Tuning a nanobody against a protein E-like adhesin domain

The target is a surface-adhesin protein E-like domain-containing protein from Pseudomonadota. The site combines a strand, a helix and nearby loops, with both hydrophobic and charged side chains. Every structure and outcome here is a computed estimate, plausible but never measured.

Target sequence: MKLVLFICLFFTSLNLSAESWFKAGVNARGDMFYIDTDNIENENEFVYYHNLIDFAQPTALKARSHISKYKVDCVENKQTWLDYQYYSQHMGKGKRVTESLPVWNHYGSTLNEIRSLTVGSVEYDVMKTACDSVGKDNSLR

Starting nanobody: QVQLQESGGGLVQAGGSLRLSCAASGNTSGAGIVGWYRQAPGKEREFVAAIDTLGYANYADSVKGRFTISRDNAKNTVYLQMNSLKPEDTAVYYCASVVKGYWGQGTQVTVSS

A model of the two together, with the target as the first chain:
């Protein structure tokens, strides 16, 4: 069992290791939105994914990027913001910038808030890409 | 379960063009993000390009400006237009449903100098 799992992980890692961050949107400020294709989970009717935002300009707190975890109801187009981490460099690199940031104050939401995402927003596009990757369809509701 | 079938490979002179197709069938609504990967003899498989259902495309640096990925959702088909081909583009090209991990059988592309 472990040997078979090792072989499968080895091949899977080679296929995904070069491009785990998939660019799925850009907002009007030029911030680039990525989804981690290695960490999309489908559990108990919910999809879980990580979104990386690579900022066109540094935040007020000098962060260059931000990674968040979301729980998604792909039928209702609602997602819950579960966790986050800011980084001092692009693409989740550099030092963590968490001690100087309010836990609940980024991108217009508080932690654990459930949001209905509007069709046409970059946040909706990212969520839809995550939902479509596991075969869920949230665009008809 | 998604089934993927590549087509359009072949032999082409350096500087030429080819268009690869990846047709998704079976559970066609669930193909999701589709990517192209390639493997040259004696080398590891490497990423080439990927596209989501909304048309956002990602490219490896080695192919930017020469290759274009596109998608026809009505036909459940993803295309890779390969222009300005070089001998180092010679490889077996595979399409994959990136998150679900389903792979096509591959199509050979050979670029002669």
């Amino acid at each position: 069992m472990k040997l078979v799992l090792f072989i499968c992980l080895f091949f899977t890692s080679l296929n995904l290791s070069a491009e785990s961050w998939f660019k799925a949107g850009v907002n009007a400020r030029g911030d680039m939105f990525y989804i981690d294709t290695d960490n999309i989970e489908n559990e108990n009717e919910f999809v879980y994914y990580h979104n990386l935002i690579d900022f066109a300009q540094p935040t007020a707190l000098k962060a260059r990027s931000h990674i968040s975890k979301y729980k998604v109801d792909c039928v209702e187009n609602k997602q819950t913001w579960l966790d986050y981490q800011y980084y001092s460099q692009h693409m989740g690199k550099g030092k963590r910038v968490t001690e100087s940031l309010p836990v609940w104050n980024h991108y217009g939401s508080t932690l654990n808030e459930i949001r209905s995402l509007t069709v046409g927003s970059v946040e909706y596009d990212v969520m839809k890409t995550a939902c479509d990757s596991v075969g869920k369809d949230n665009s008809l509701r | 379960q998604v089934q993927l079938q590549e087509s359009g490979g072949g032999l082409v002179q350096a500087g030429g063009s080819l268009r690869l197709s990846c047709a998704a069938s079976g559970n066609t609504s669930g193909a999701g993000i589709v990517g192209w990967y390639r493997q040259a003899p004696g080398k590891e498989r490497e990423f080439v390009a990927a596209i989501d259902t909304l048309g956002y495309a990602n490219y490896a640096d080695s192919v930017k400006g020469r290759f274009t990925i596109s998608r026809d959702n009505a036909k459940n088909t993803v295309y890779l237009q390969m222009n300005s081909l070089k001998p180092e583009d010679t490889a077996v090209y595979y399409c994959a449903s990136v998150v679900k991990g389903y792979w096509g059988q591959g199509t050979q592309v050979t670029v002669s100098s």

Numbering is sequential along each chain. At the start, the nanobody's Ile33, Ala50, Asp52 and Asn58 gather around target Phe22 on the strand. Its second binding loop, CDR2, also reaches the helix, while CDR3 rests against target Thr37, Ile40, Ser133 and Val134. Each step modifies the best design so far, called the template.

Step 1 combines Ile33Met in CDR1 with Leu54Arg in CDR2, and computed binding drops sharply. In the template, Ile33 lies against target Phe22 and Thr129, and Leu54 against target Asp125 and Lys128. The variant cannot be placed reliably, so neither replacement can be singled out.

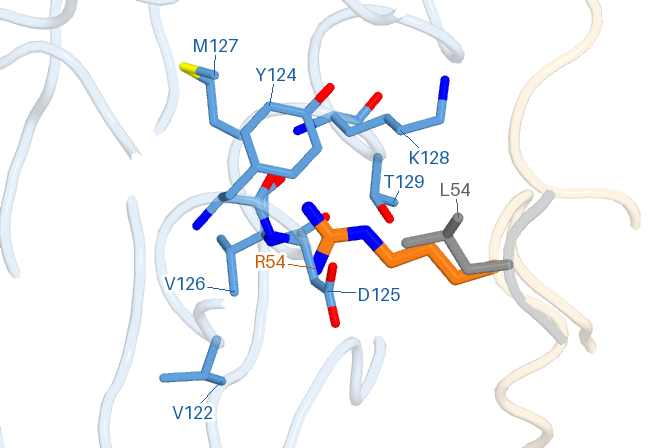
Leu54Arg laid onto the template's pose, with the old side chain gray, the new one orange and target residues, including Asp125 and Lys128, blue. Throughout, dashed lines are the polar contacts of just the one model drawn; the text counts only contacts that most of the models share.

Step 2 makes Leu54Ile alone, which is predicted to be severely damaging. Leucine's fit against target Asp125 and Lys128 gives way to an uncertain pose. Isoleucine is the same size but branches closer to the backbone, so shape may matter at this part of the helix.

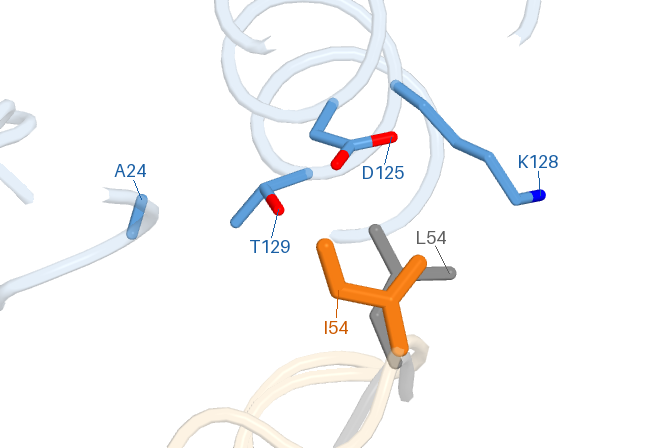
Leu54Ile beside target Asp125, Lys128 and Thr129.

Step 3 pairs Ile51Phe in CDR2 with Lys100Trp in CDR3, and computed binding falls far below the template's. Ile51 only grazes target Phe22, while Lys100 leans on target Val134. The bulky rings may be hard to accommodate, but there is no dependable pose to show it.

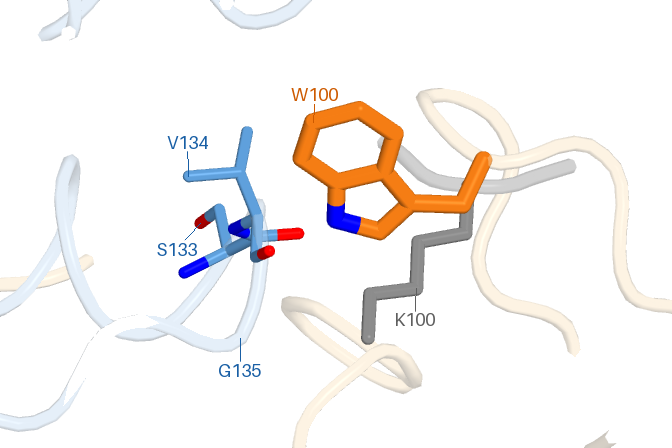
Lys100Trp laid onto the template's pose near target Ser133, Val134 and Gly135.

In step 4, Asn58Ile in CDR2 is predicted to be very damaging. Asparagine touches target Phe22 and Lys23 and hydrogen bonds to the Lys23 backbone. An isoleucine side chain cannot make that bond, which may be why no convincing pose emerges.

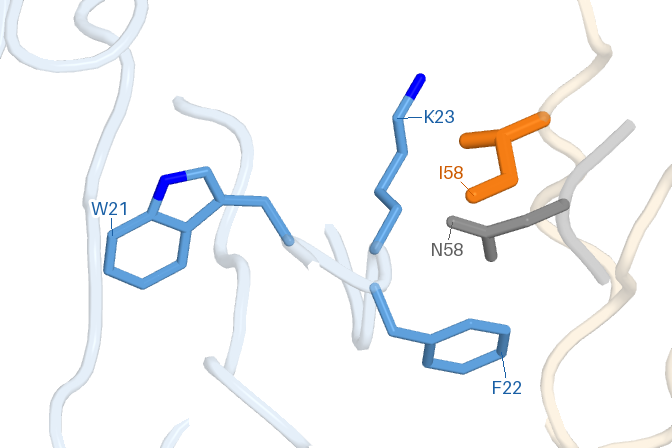
Asn58Ile beside target Trp21, Phe22 and Lys23.

Step 5 puts Gly101Arg into CDR3, and computed binding goes up. Glycine has no lasting target contact, whereas arginine forms a salt bridge with target Asp38. The binder's neighboring Lys100 also gains contact with target Asp137. A long, positive side chain seems well suited to reaching the acidic loop residue, and this design becomes the template.

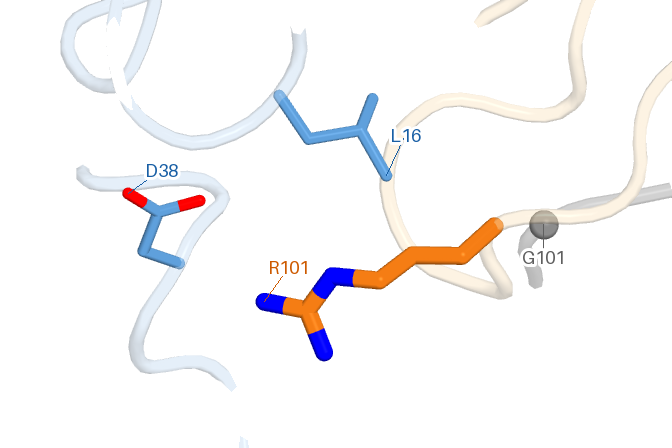
Gly101Arg with target Leu16 and Asp38.

Step 6 tries Arg101Tyr at the same position, and computed binding goes down. A hydrogen bond to target Asp38 takes the place of the salt bridge, and binder Lys100 loses target Asp137. This suggests that charge contributes something a neutral hydroxyl does not. Arg101 stays.

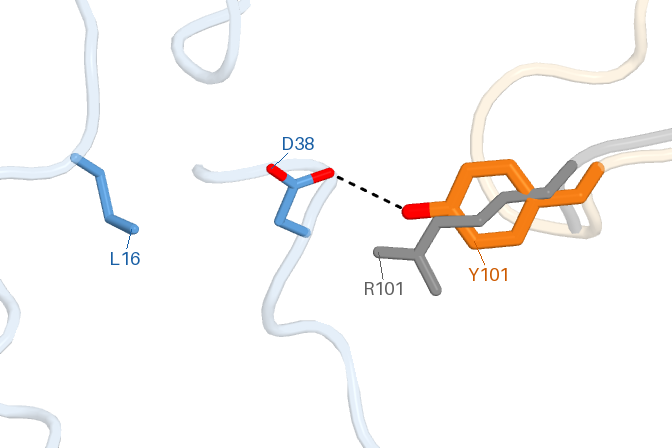
Arg101Tyr with target Leu16 and Asp38.

In step 7, Lys100Arg in CDR3 is predicted to be tolerated, with no clear gain. Lysine rests on target Val134 and forms a salt bridge with Asp137. Arginine, in a shifted pose, merely brushes target Ser133, Val134 and Gly135. Lysine's contacts thus appear dispensable, though the template keeps it.

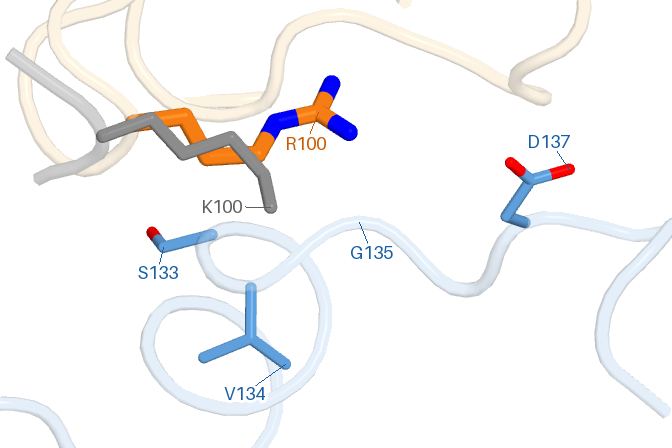
Lys100Arg near target Ser133, Val134, Gly135 and Asp137.

Step 8 changes adjacent CDR2 residues with Asp52Arg and Thr53Asn, a pair predicted to be highly damaging. Asp52 touches target Phe22 and hydrogen bonds to Thr129, while Thr53 hydrogen bonds to target Asp132. The variant has no trustworthy pose. Arginine may crowd this spot, but its effect cannot be separated from the loss of threonine.

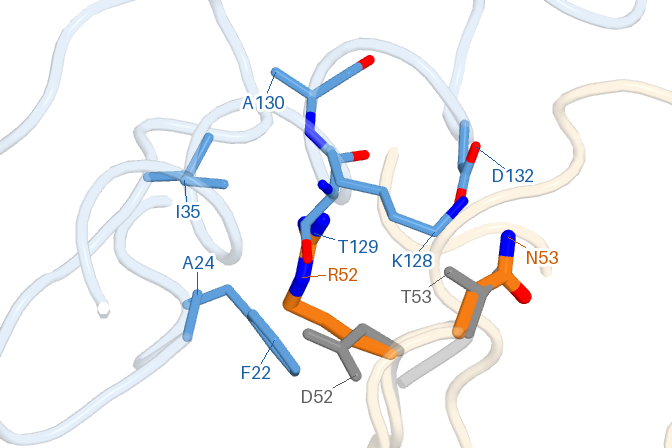
Asp52Arg and Thr53Asn laid onto the template's pose near target Phe22, Thr129 and Asp132.

Step 9 combines Ala31Ile in CDR1 with Asp52Ser in CDR2, and computed binding rises. Ile31 lightly touches target Asp132, where alanine had no stable contact. Ser52 stays against target Phe22 but gives up aspartate's contact and hydrogen bond with Thr129. The pose shifts, and binder Lys100 parts from target Asp137. These contacts do not readily explain the gain. Removing a charge beside an aromatic ring might help, but neither replacement is tested alone. Both enter the template.

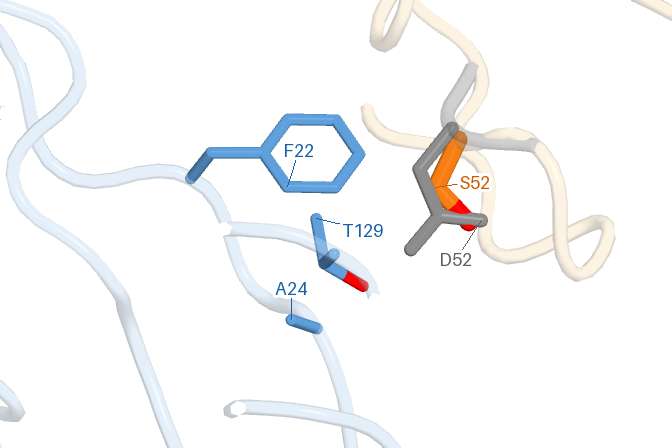
Asp52Ser with target Phe22, Ala24 and Thr129.

Step 10, Asn58Glu in CDR2, lowers computed binding. Glutamate keeps the contact with target Phe22 and the hydrogen bond to the Lys23 backbone, but no longer nestles against Lys23. Taken with Asn58Ile, this suggests that the strand suits a short, neutral, polar partner.

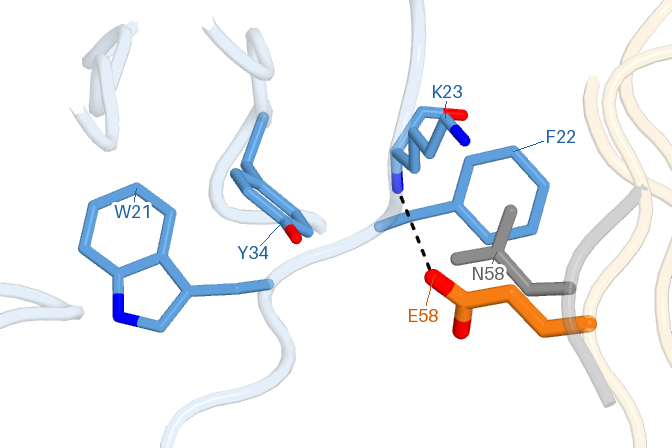
Asn58Glu near target Trp21, Phe22, Lys23 and Tyr34.

Step 11 makes Ile33Met in CDR1 on its own, and it is predicted to be damaging. Methionine retains target Phe22 and Thr129, adds Ala24 and makes a backbone hydrogen bond to Thr129. Those contacts belong to a different pose, however, so the longer side chain may gain locally at the expense of the overall fit.

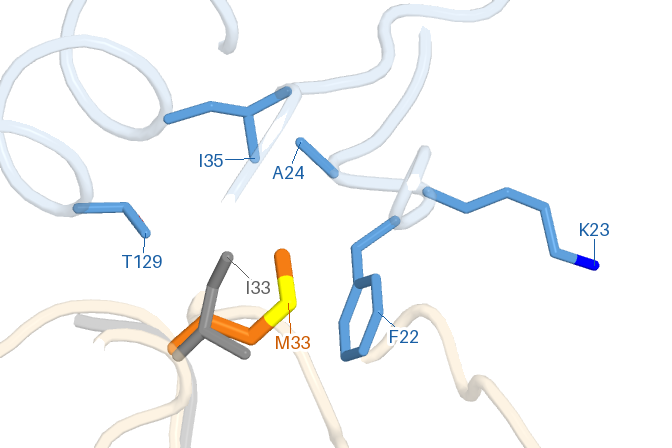
Ile33Met near target Phe22, Ala24 and Thr129, with the old binder laid onto the new pose.

In step 12, Gly30Leu in CDR1 comes with Val98Asn in CDR3, and computed binding goes down steeply. Glycine skims target residues Asp132 through Gly135, whereas leucine settles on Gly135. Binder position 98 trades target Thr37 for Ser133. As the pose shifts, CDR3 also loses its contacts with target Ile40 and Val134 and its salt bridge to Asp38. That disruption probably explains the drop, though either replacement could cause it.

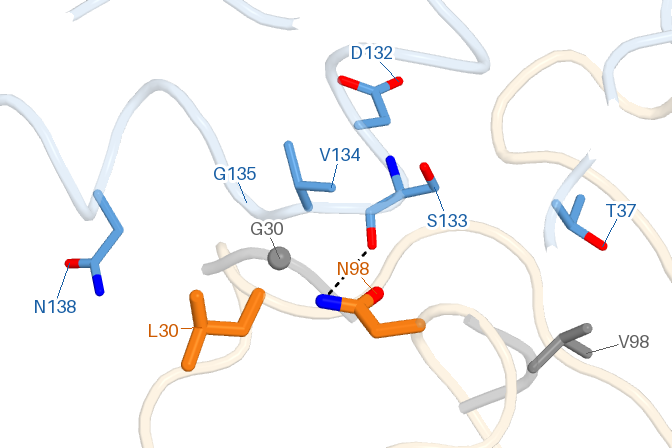
Gly30Leu and Val98Asn near target Thr37, Ser133 and Gly135.

Step 13, Ile33Val in CDR1, leaves computed binding about level. Valine keeps target Phe22 but loses Thr129, while binder Tyr56 gains contact with Phe22. Given the methionine result, a compact, branched hydrophobic side chain seems to be what fits here. The template retains isoleucine.

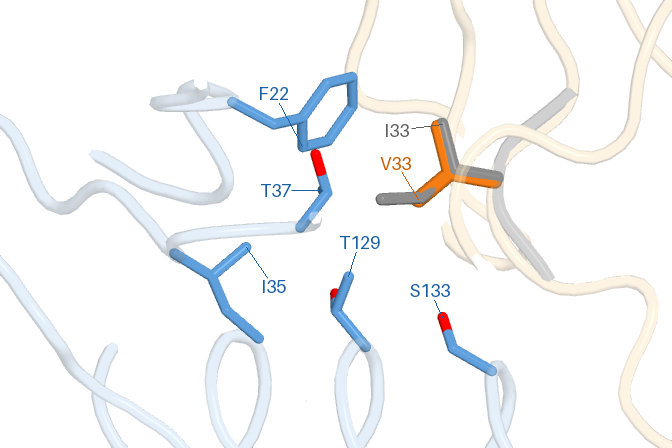
Ile33Val near target Phe22, Ile35 and Thr129.

Step 14 brings Ile51Leu and Tyr56Arg into CDR2, and together they are predicted to be strongly damaging. Ile51 hardly meets target Phe22, but Tyr56 lies across target Ala24, Gly25 and Asp125 and hydrogen bonds to that aspartate. Losing the tyrosine is a plausible cause, although paired replacements and an unreliable pose leave this open.

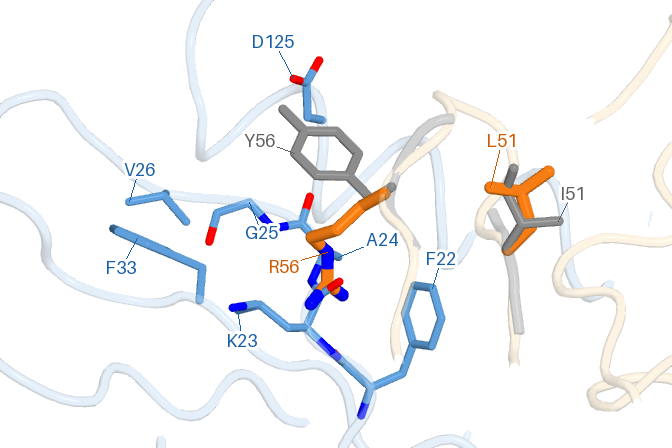
Tyr56Arg and Ile51Leu laid onto the template's pose near target Phe22, Ala24, Gly25 and Asp125.

In step 15, Lys100His in CDR3 is predicted to be tolerated, with little change. Lysine's contact with target Val134 is exchanged for a hydrogen bond to the backbone of target Ser133. The position again looks permissive, and the template is unchanged.

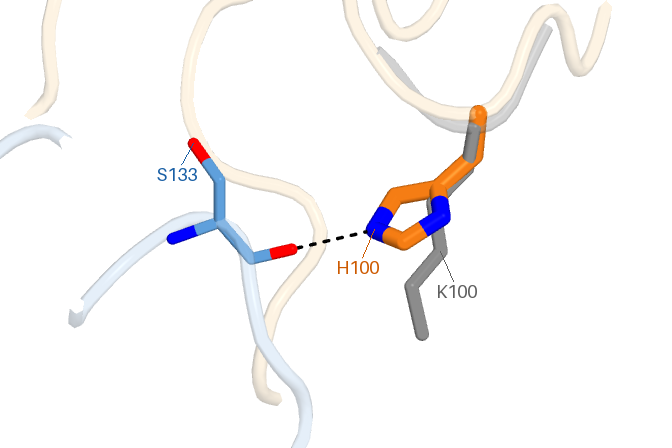
Lys100His beside target Ser133, with the old binder laid onto the new pose.

The best design is the one from step 9, carrying Ala31Ile, Asp52Ser and Gly101Arg. Its predicted binding is far better than the starting nanobody's, and its interface is modelled with confidence.

Final nanobody: QVQLQESGGGLVQAGGSLRLSCAASGNTSGIGIVGWYRQAPGKEREFVAAISTLGYANYADSVKGRFTISRDNAKNTVYLQMNSLKPEDTAVYYCASVVKRYWGQGTQVTVSS

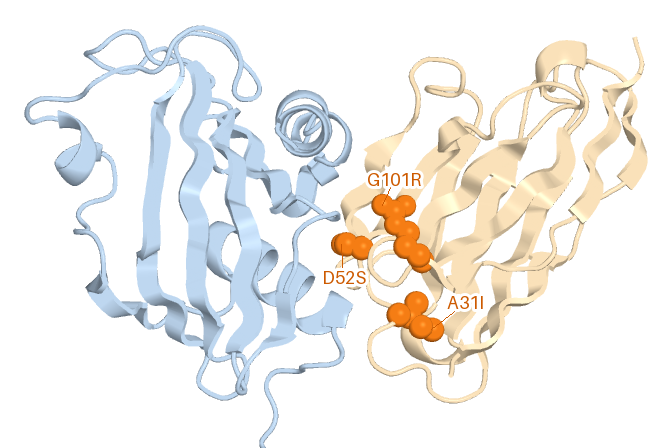
The final complex, with the target pale blue, the binder pale orange and the Ala31Ile, Asp52Ser and Gly101Arg side chains as orange spheres.

For this target, the predictions favor surrounding its Phe22 with compact, uncharged binder residues: isoleucine or valine at 33, alanine at 50, serine at 52 (tested only alongside Ile31) and asparagine at 58, which also hydrogen bonds to the strand's backbone. Along the target's helix, they favor keeping the binder's Leu54 for its shape, and Thr53 and Tyr56 for hydrogen bonds to target Asp132 and Asp125. In CDR3, Val98 and Val99 supply hydrophobic contact around target Thr37 and Ile40, and a positive arginine at 101 pairs with target Asp38. Binder position 100 accepts lysine, arginine or histidine.

The predictions disfavor methionine at binder position 33, isoleucine at 54, isoleucine or glutamate at 58, and tyrosine at 101. Arginine at 52, 54 or 56, large aromatics at 51 and 100, and Leu30 with Asn98 also deserve caution, though that evidence comes only from paired replacements.